# Recognizing an acidic sheet on a Pseudomonas monooxygenase

The surface that the binder covered on this target, an antibiotic biosynthesis monooxygenase from Pseudomonas, was largely acidic. It comprised a stretch of β-sheet bearing glutamates and a tryptophan, an adjoining loop rich in aspartates, and the amino terminus. An 82-residue minibinder lay against it, making contact mainly through its own strands.

Target sequence: MSYEYRLVFEEPLGARQVMDKLRRSADFVQAAEQVVEFKDPGLGSSADYDLRLTFESDQALWMELLFRTAPLHQCLDRALQGHRFRCFEDGDSDDEVALEQVFALGRTSPISP

Starting binder sequence: GVEEMRFLASDPEEGREKFYVRADGRAYYVILRRKGDEIKALIREAIPGGFLPPFLVKMESESELERVIENIPRAAEEAARQ

All structures and binding effects described here were computed, not measured. Each trial altered the working design, meaning the best one found up to that point, and was judged against it. Changes always refer to binder residues.

## Trial 1: Ser10Leu and Arg44Tyr

Ser10, in the binder's first strand, only grazed the target's Met1, while Arg44, in the fourth, formed salt bridges with target Glu4 and Glu64. With both replaced, predicted binding was much weaker. Leu10 still only brushed Met1, and Tyr44 hydrogen-bonded to the target's Glu4 and Trp62. Removing a positive charge from between glutamates was a plausible cost, although the two changes were not separated.

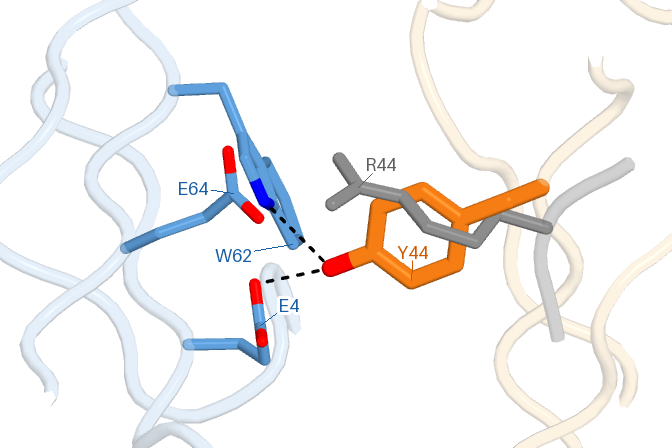
Arg44Tyr beside target Glu4, Trp62 and Glu64, with the old side chain in gray, the new one in orange and target residues in blue. Here and below, any dashes link polar atoms that lie close in one sampled model; the description keeps to bonds found in a majority of the models.

## Trial 2: Glu13Pro

Glu13 sat in a binder loop and made no lasting contact with the target. Proline here was predicted to impair binding. It made no contact either, but the binder's neighboring Glu14 lost its salt bridge to target Arg68. Proline restricts the backbone and may have reshaped the loop.

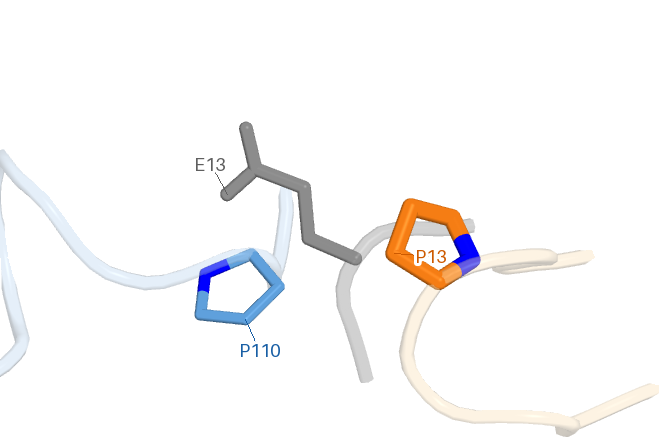
Glu13Pro, shown with target Pro110.

## Trial 3: Lys18Met

Lys18, in the binder's second strand, rested against the target's Met1. Methionine left predicted binding essentially unchanged, and the starting design stayed in place. Met18 kept the same contact, suggesting that the lysine had contributed through its hydrocarbon stem more than its charge.

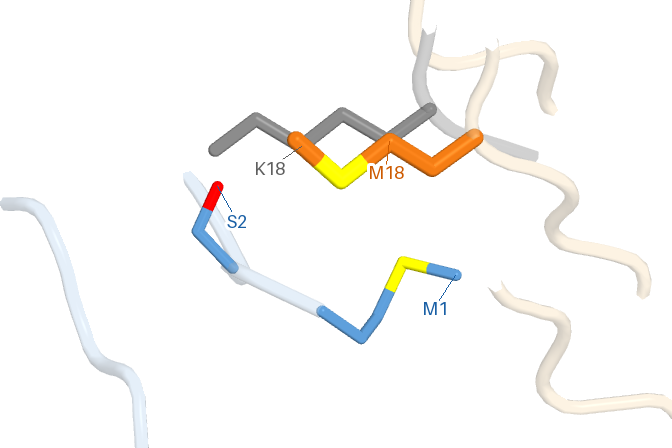
Lys18Met near target Met1 and Ser2.

## Trial 4: Arg16Met and Arg33Lys

These arginines, in the binder's second and third strands, both paired with target Glu89 and Asp90, and Arg16 also lay against target Met1 and Tyr3. The double change was computed to be unfavorable. Lys33 preserved the salt bridges, whereas Met16 retained only the Met1 contact. The lost interactions at position 16 offered one explanation, but a contribution from Lys33 could not be excluded.

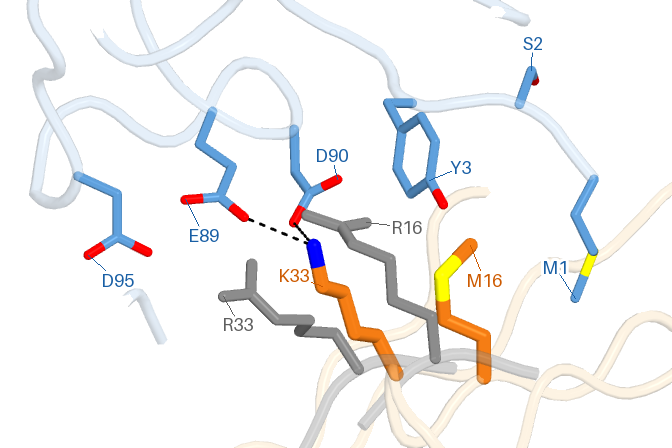
Arg16Met and Arg33Lys with target Met1, Ser2, Tyr3, Glu89, Asp90 and Asp95.

## Trial 5: Arg16Asn

The binder's Arg16, which linked the target's amino terminus to Glu89 and Asp90, was next replaced alone. Predicted binding was sharply reduced. Like methionine before it, asparagine touched only target Met1. The position appeared to need both length and positive charge to reach the target's Tyr3 and the nearby carboxylates.

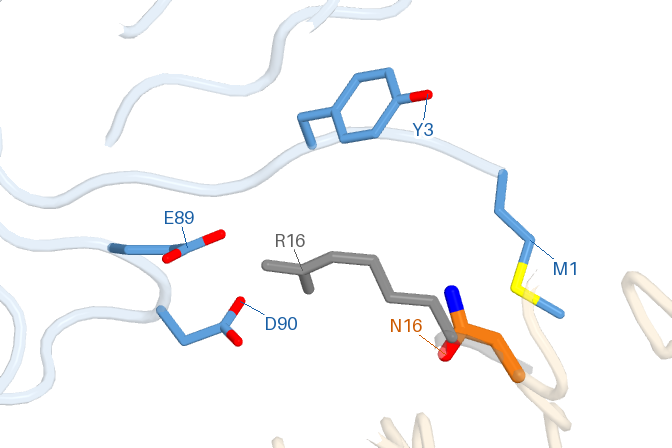
Arg16Asn with target Met1, Tyr3, Glu89 and Asp90.

## Trial 6: Lys58Glu

Lys58, in the binder's fifth strand, formed salt bridges with Asp92 and Asp94 in the target's acidic loop. Reversing its charge was predicted to strengthen binding, and this variant became the working design.

Glu58 had no persistent partner. Elsewhere, binder Arg33 exchanged target Glu89 for Asp92 and settled against Asp90, while binder Arg16 gained a hydrogen bond to the backbone of target Ser2. The benefit may have come from this rearrangement, since the contacts at position 58 did not explain it.

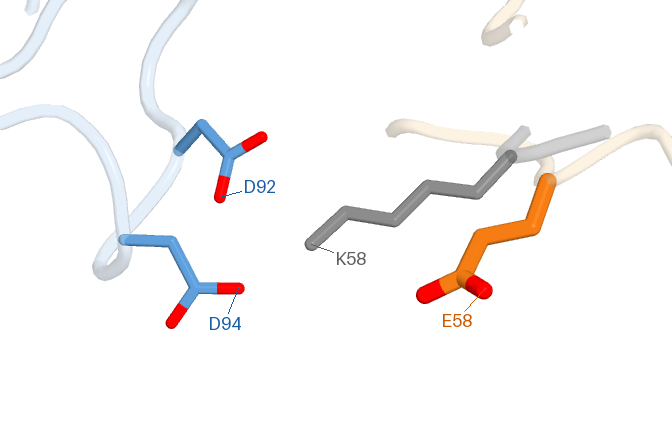
Lys58Glu opposite target Asp92 and Asp94.

## Trial 7: Pro54Phe

Pro54, in a binder loop, lay against the target's Trp62. Predicted binding was weaker with phenylalanine. The larger ring touched both Trp62 and Glu4 of the target, but binder Leu42 and Ile31 lost their respective contacts with those residues. The newcomer probably displaced packing that was already useful.

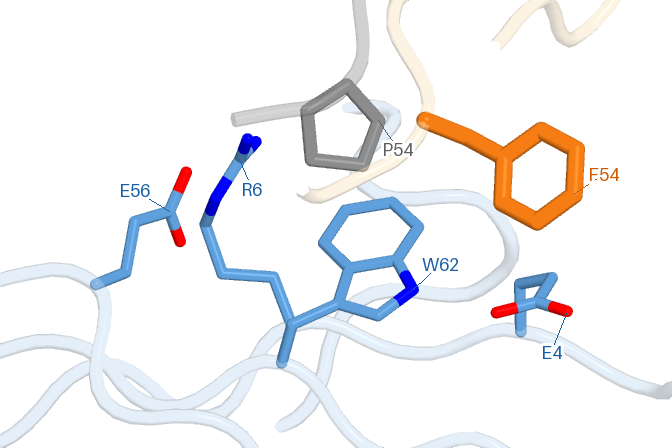
Pro54Phe among target Glu4, Arg6, Glu56 and Trp62.

## Trial 8: Leu8Asn

Leu8, in the binder's first strand, had no regular contact with the target. Asparagine was nevertheless computed to be strongly unfavorable. It also found no partner, and binder Arg16 lost its hold on target Ser2 and Tyr3. Because asparagine is polar and a poor strand former, it may have unsettled the binder's own sheet.

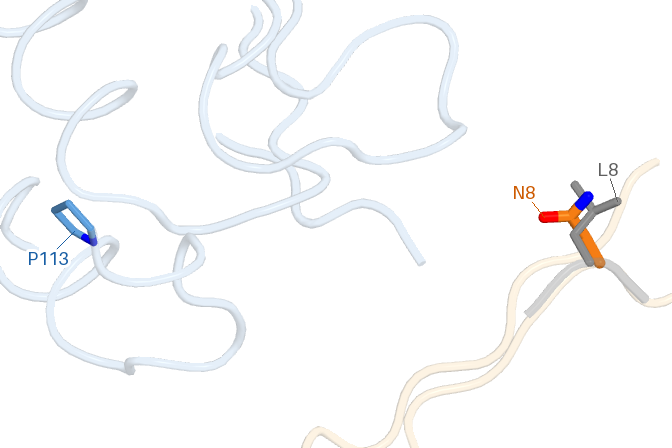
Leu8Asn, shown with target Pro113.

## Trial 9: Leu56Tyr

Leu56, in the binder's fifth strand, leaned on the target's Asp92. Tyrosine was predicted to impair binding severely. It gave up that contact and hydrogen-bonded to the backbone of target Asp90. A rigid aromatic ring may have fitted against this loop less well than an aliphatic chain, at a cost the hydrogen bond did not repay.

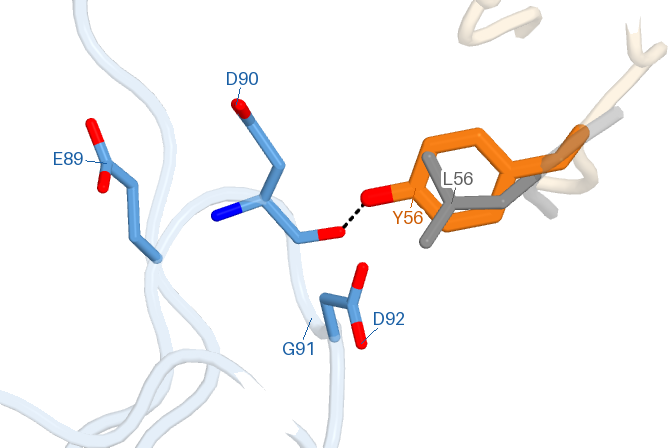
Leu56Tyr beside target Glu89, Asp90, Gly91 and Asp92.

## Trial 10: Lys35Met

Lys35, in the binder's third strand, paired with target Glu89 and Asp95. Exchanging it for methionine greatly reduced predicted binding. Met35 did not engage the target, and binder Arg16 and Arg33 turned toward Glu89, giving up other contacts. Methionine resembles lysine in length, so the missing charge was the likely cause.

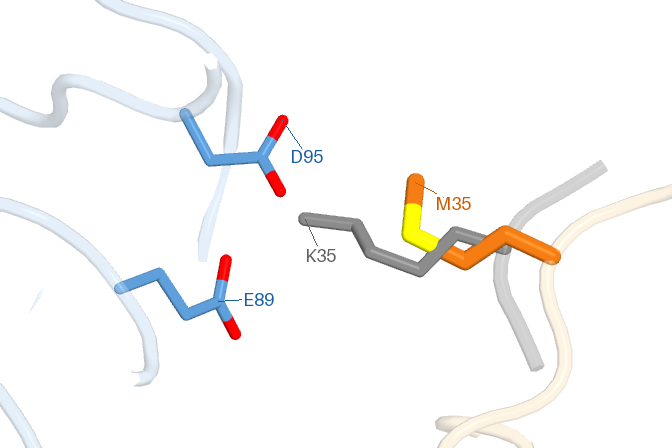
Lys35Met facing target Glu89 and Asp95.

## Trial 11: Ile31Pro and Lys40Thr

Ile31, in the binder's third strand, touched target Glu4, and Lys40, in the fourth, formed a salt bridge with target Asp92. Together the changes made predicted binding far weaker, and the binder could not be placed reliably on the target. Proline lacks the backbone NH used in strand pairing, and threonine cannot replace a positive charge, so either could have been responsible.

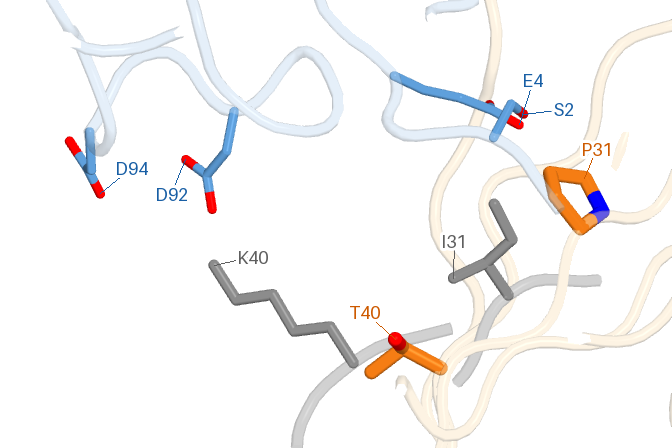
Ile31Pro and Lys40Thr with target Ser2, Glu4, Asp92 and Asp94.

## Trial 12: Leu56Lys

Binder Leu56, resting on target Asp92, was this time given a positive charge. Predicted binding stayed about the same, and the working design kept its leucine. Lys56 formed salt bridges with target Asp92 and Asp94. The flexible chain apparently fitted where tyrosine had not, but exposed ion pairs compete with water and may have merely replaced the value of the leucine contact.

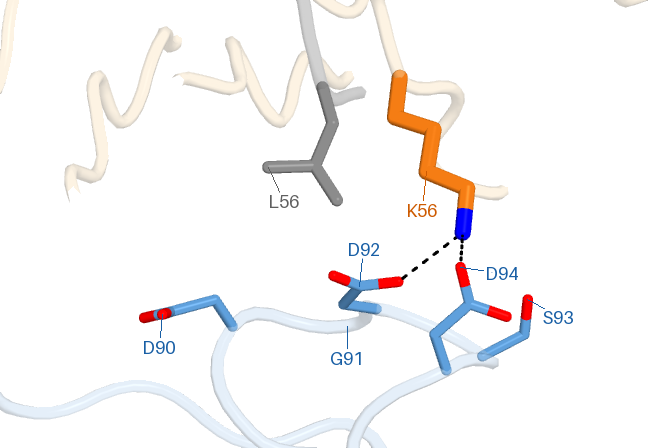
Leu56Lys along the target loop from Asp90 to Asp94.

## Trial 13: Arg33Lys

In the working design, binder Arg33 lay against target Asp90 and paired with Asp90, Asp92 and Asp95. Lysine, now introduced alone, was predicted to weaken binding drastically. No dependable bound arrangement emerged, so there were no new contacts to interpret. Positive charge alone was evidently insufficient, perhaps because lysine's ammonium group could not reproduce the hydrogen-bond geometry of arginine's planar tip.

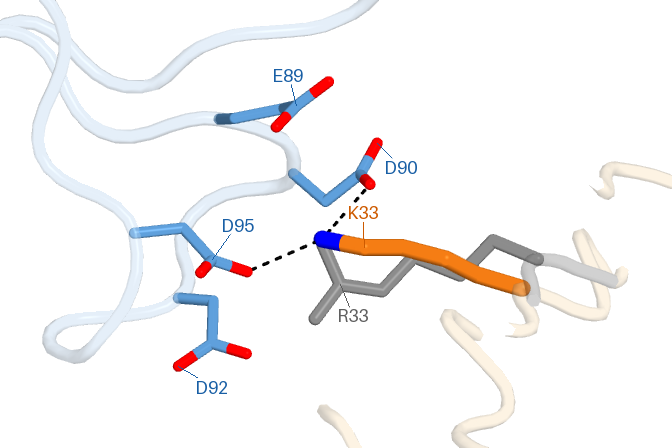
Arg33Lys with target Glu89, Asp90, Asp92 and Asp95.

## Trial 14: Arg33Glu and Leu56Lys

Both binder residues faced the target's acidic loop, Arg33 engaging its aspartates and Leu56 touching Asp92. The combination was computed to be highly unfavorable. Lys56 paired with Asp92, but Glu33 put a negative charge next to target Asp90, and binder Lys35 and Lys40 lost salt bridges. Since Leu56Lys had been neutral alone, repulsion from Glu33 was the more likely cause.

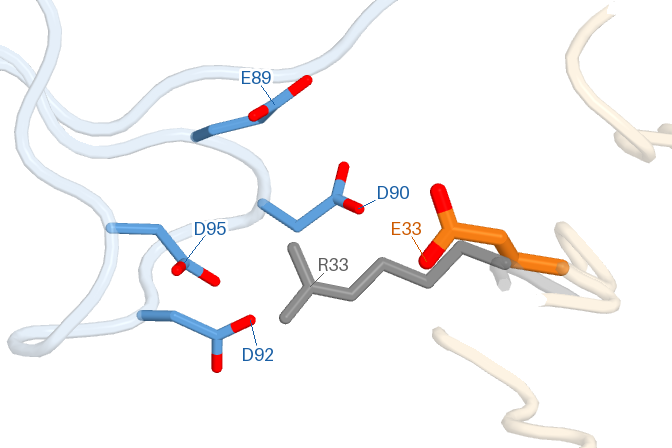
Arg33Glu facing target Glu89, Asp90, Asp92 and Asp95.

## Trial 15: Ile31Leu

Binder Ile31, in contact with target Glu4, was exchanged for its isomer. Predicted binding was much weaker. Leu31 lost Glu4 and only skimmed target Met1 and Asp90. Isoleucine branches closer to the backbone and favors strands, so its particular shape seemed to matter beyond its hydrophobicity.

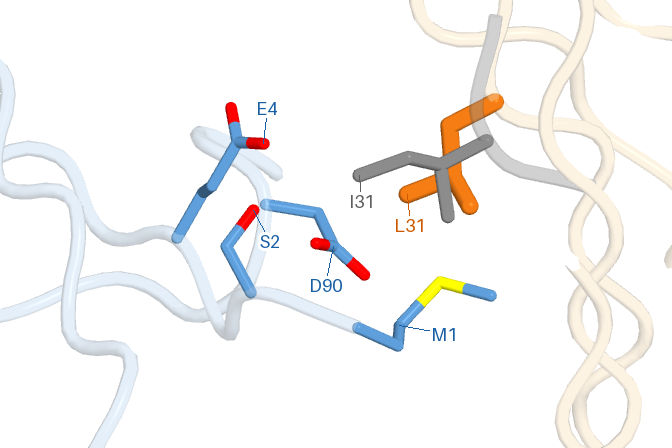
Ile31Leu near target Met1, Ser2, Glu4 and Asp90.

## Trial 16: Lys18Trp

By this stage, binder Lys18 touched target Met1 and hydrogen-bonded to Ser2. Tryptophan was predicted to improve binding and was carried forward.

Trp18 contacted target Met1, Tyr3 and Pro110 and hydrogen-bonded to the backbone of Ser2. The binder also shifted, bringing its Phe7 against target Pro113 and its Ser10 into a backbone hydrogen bond with target Ile111. The broad indole ring probably helped by engaging both ends of the target chain at once, which the slender methionine had not done.

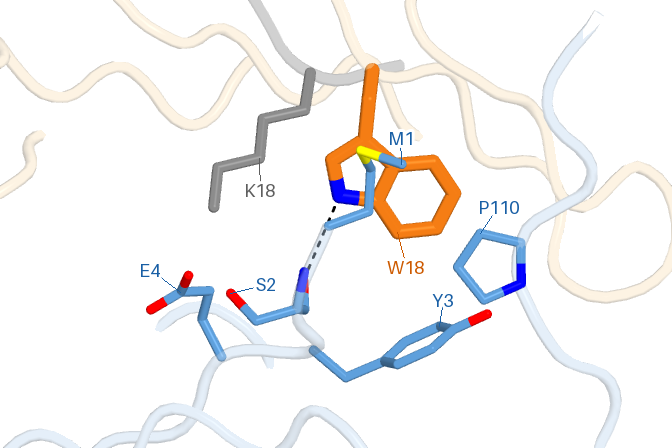
Lys18Trp with target Met1, Ser2, Tyr3, Glu4 and Pro110.

## Trial 17: Arg33Asn and Glu58Lys

Binder Arg33 was still paired with the target's Asp90, Asp92 and Asp95, while binder Glu58 had no partner. With both changed, predicted binding was stronger, and the pair entered the working design.

Asn33 hydrogen-bonded to Asp90, and the restored Lys58 again paired with target Asp92 and Asp94. Binder Lys40 picked up Asp95, and binder Phe51 met target Thr54 and Trp62. A compact, neutral hydrogen-bond donor at position 33 may have left the aspartates available to the surrounding lysines. Neither change could be credited alone, and the earlier gain from removing Lys58 suggested that its value depended on context.

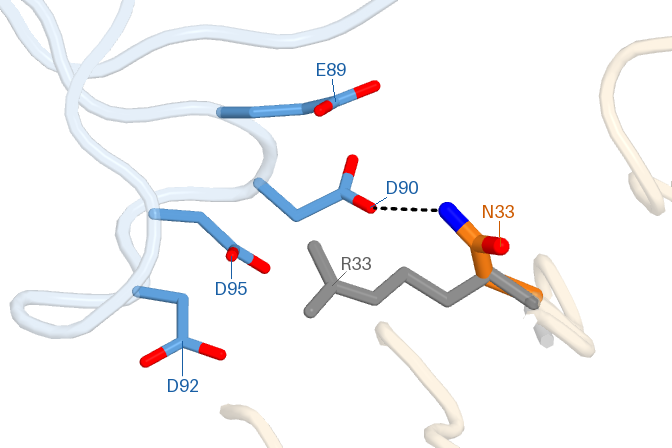
Arg33Asn beside target Glu89, Asp90, Asp92 and Asp95.

## Trial 18: Glu14Ser

Glu14, in a binder loop, now formed a salt bridge with target Arg107 but also lay near the similarly charged target Glu89. Serine reduced predicted binding and was not kept. Ser14 made no sustained contact, and binder Asp11 lost its packing against target Thr108. The attraction to Arg107 had apparently outweighed any repulsion from Glu89.

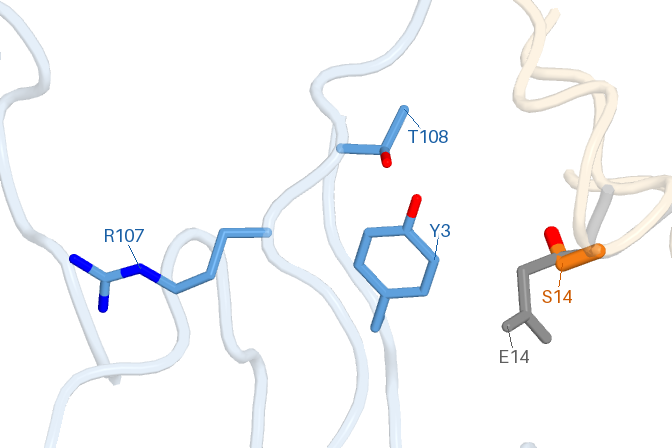
Glu14Ser with target Tyr3, Arg107 and Thr108.

## The final design

The best design came from trial 17. It differed from the start only by Lys18Trp and Arg33Asn, position 58 having returned to lysine. Its predicted binding was far stronger than that of the starting design, and its interface was modelled with confidence.

Final binder sequence: GVEEMRFLASDPEEGREWFYVRADGRAYYVILNRKGDEIKALIREAIPGGFLPPFLVKMESESELERVIENIPRAAEEAARQ

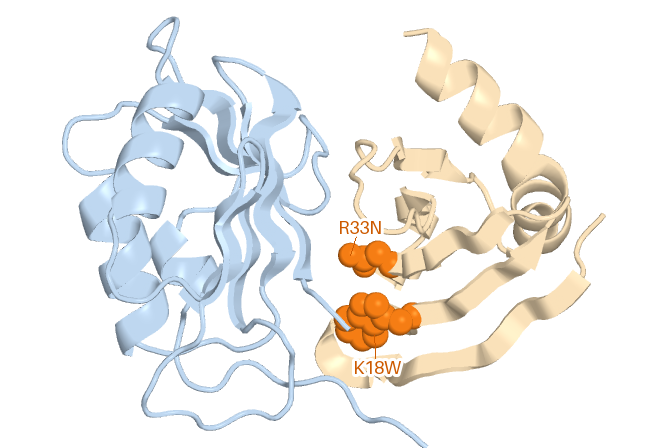
The final complex, with the target in pale blue, the binder in pale orange and side chains that differ from the start as orange spheres.

## What the target asked of a binder

At the target's termini, the predictions favored a large aromatic residue, binder Trp18, spanning Met1, Tyr3 and Pro110. Beside it they favored the long, positive Arg16, reaching target Tyr3 and Asp90, and the acidic Glu14, opposite target Arg107.

Around the acidic loop, they favored well-placed positive charge, most clearly at binder Lys35, with Lys40 and Lys58 also paired in the final model. Position 33 did best as asparagine, tested only alongside Lys58 and Trp18, and fared badly as lysine or glutamate. Position 56 accepted leucine or lysine but not tyrosine.

Over the target's sheet, the favored design kept the β-branched Ile31 against target Glu4, the compact Pro54 against target Trp62, and Arg44 between target Glu4 and Glu64, although that arginine was never changed alone.

The predictions argued against crowding Trp62, placing an acid beside Asp90, and disturbing binder positions such as 8 and 13, which mattered even when they did not touch the target. Added salt bridges or hydrogen bonds did not by themselves ensure stronger predicted binding.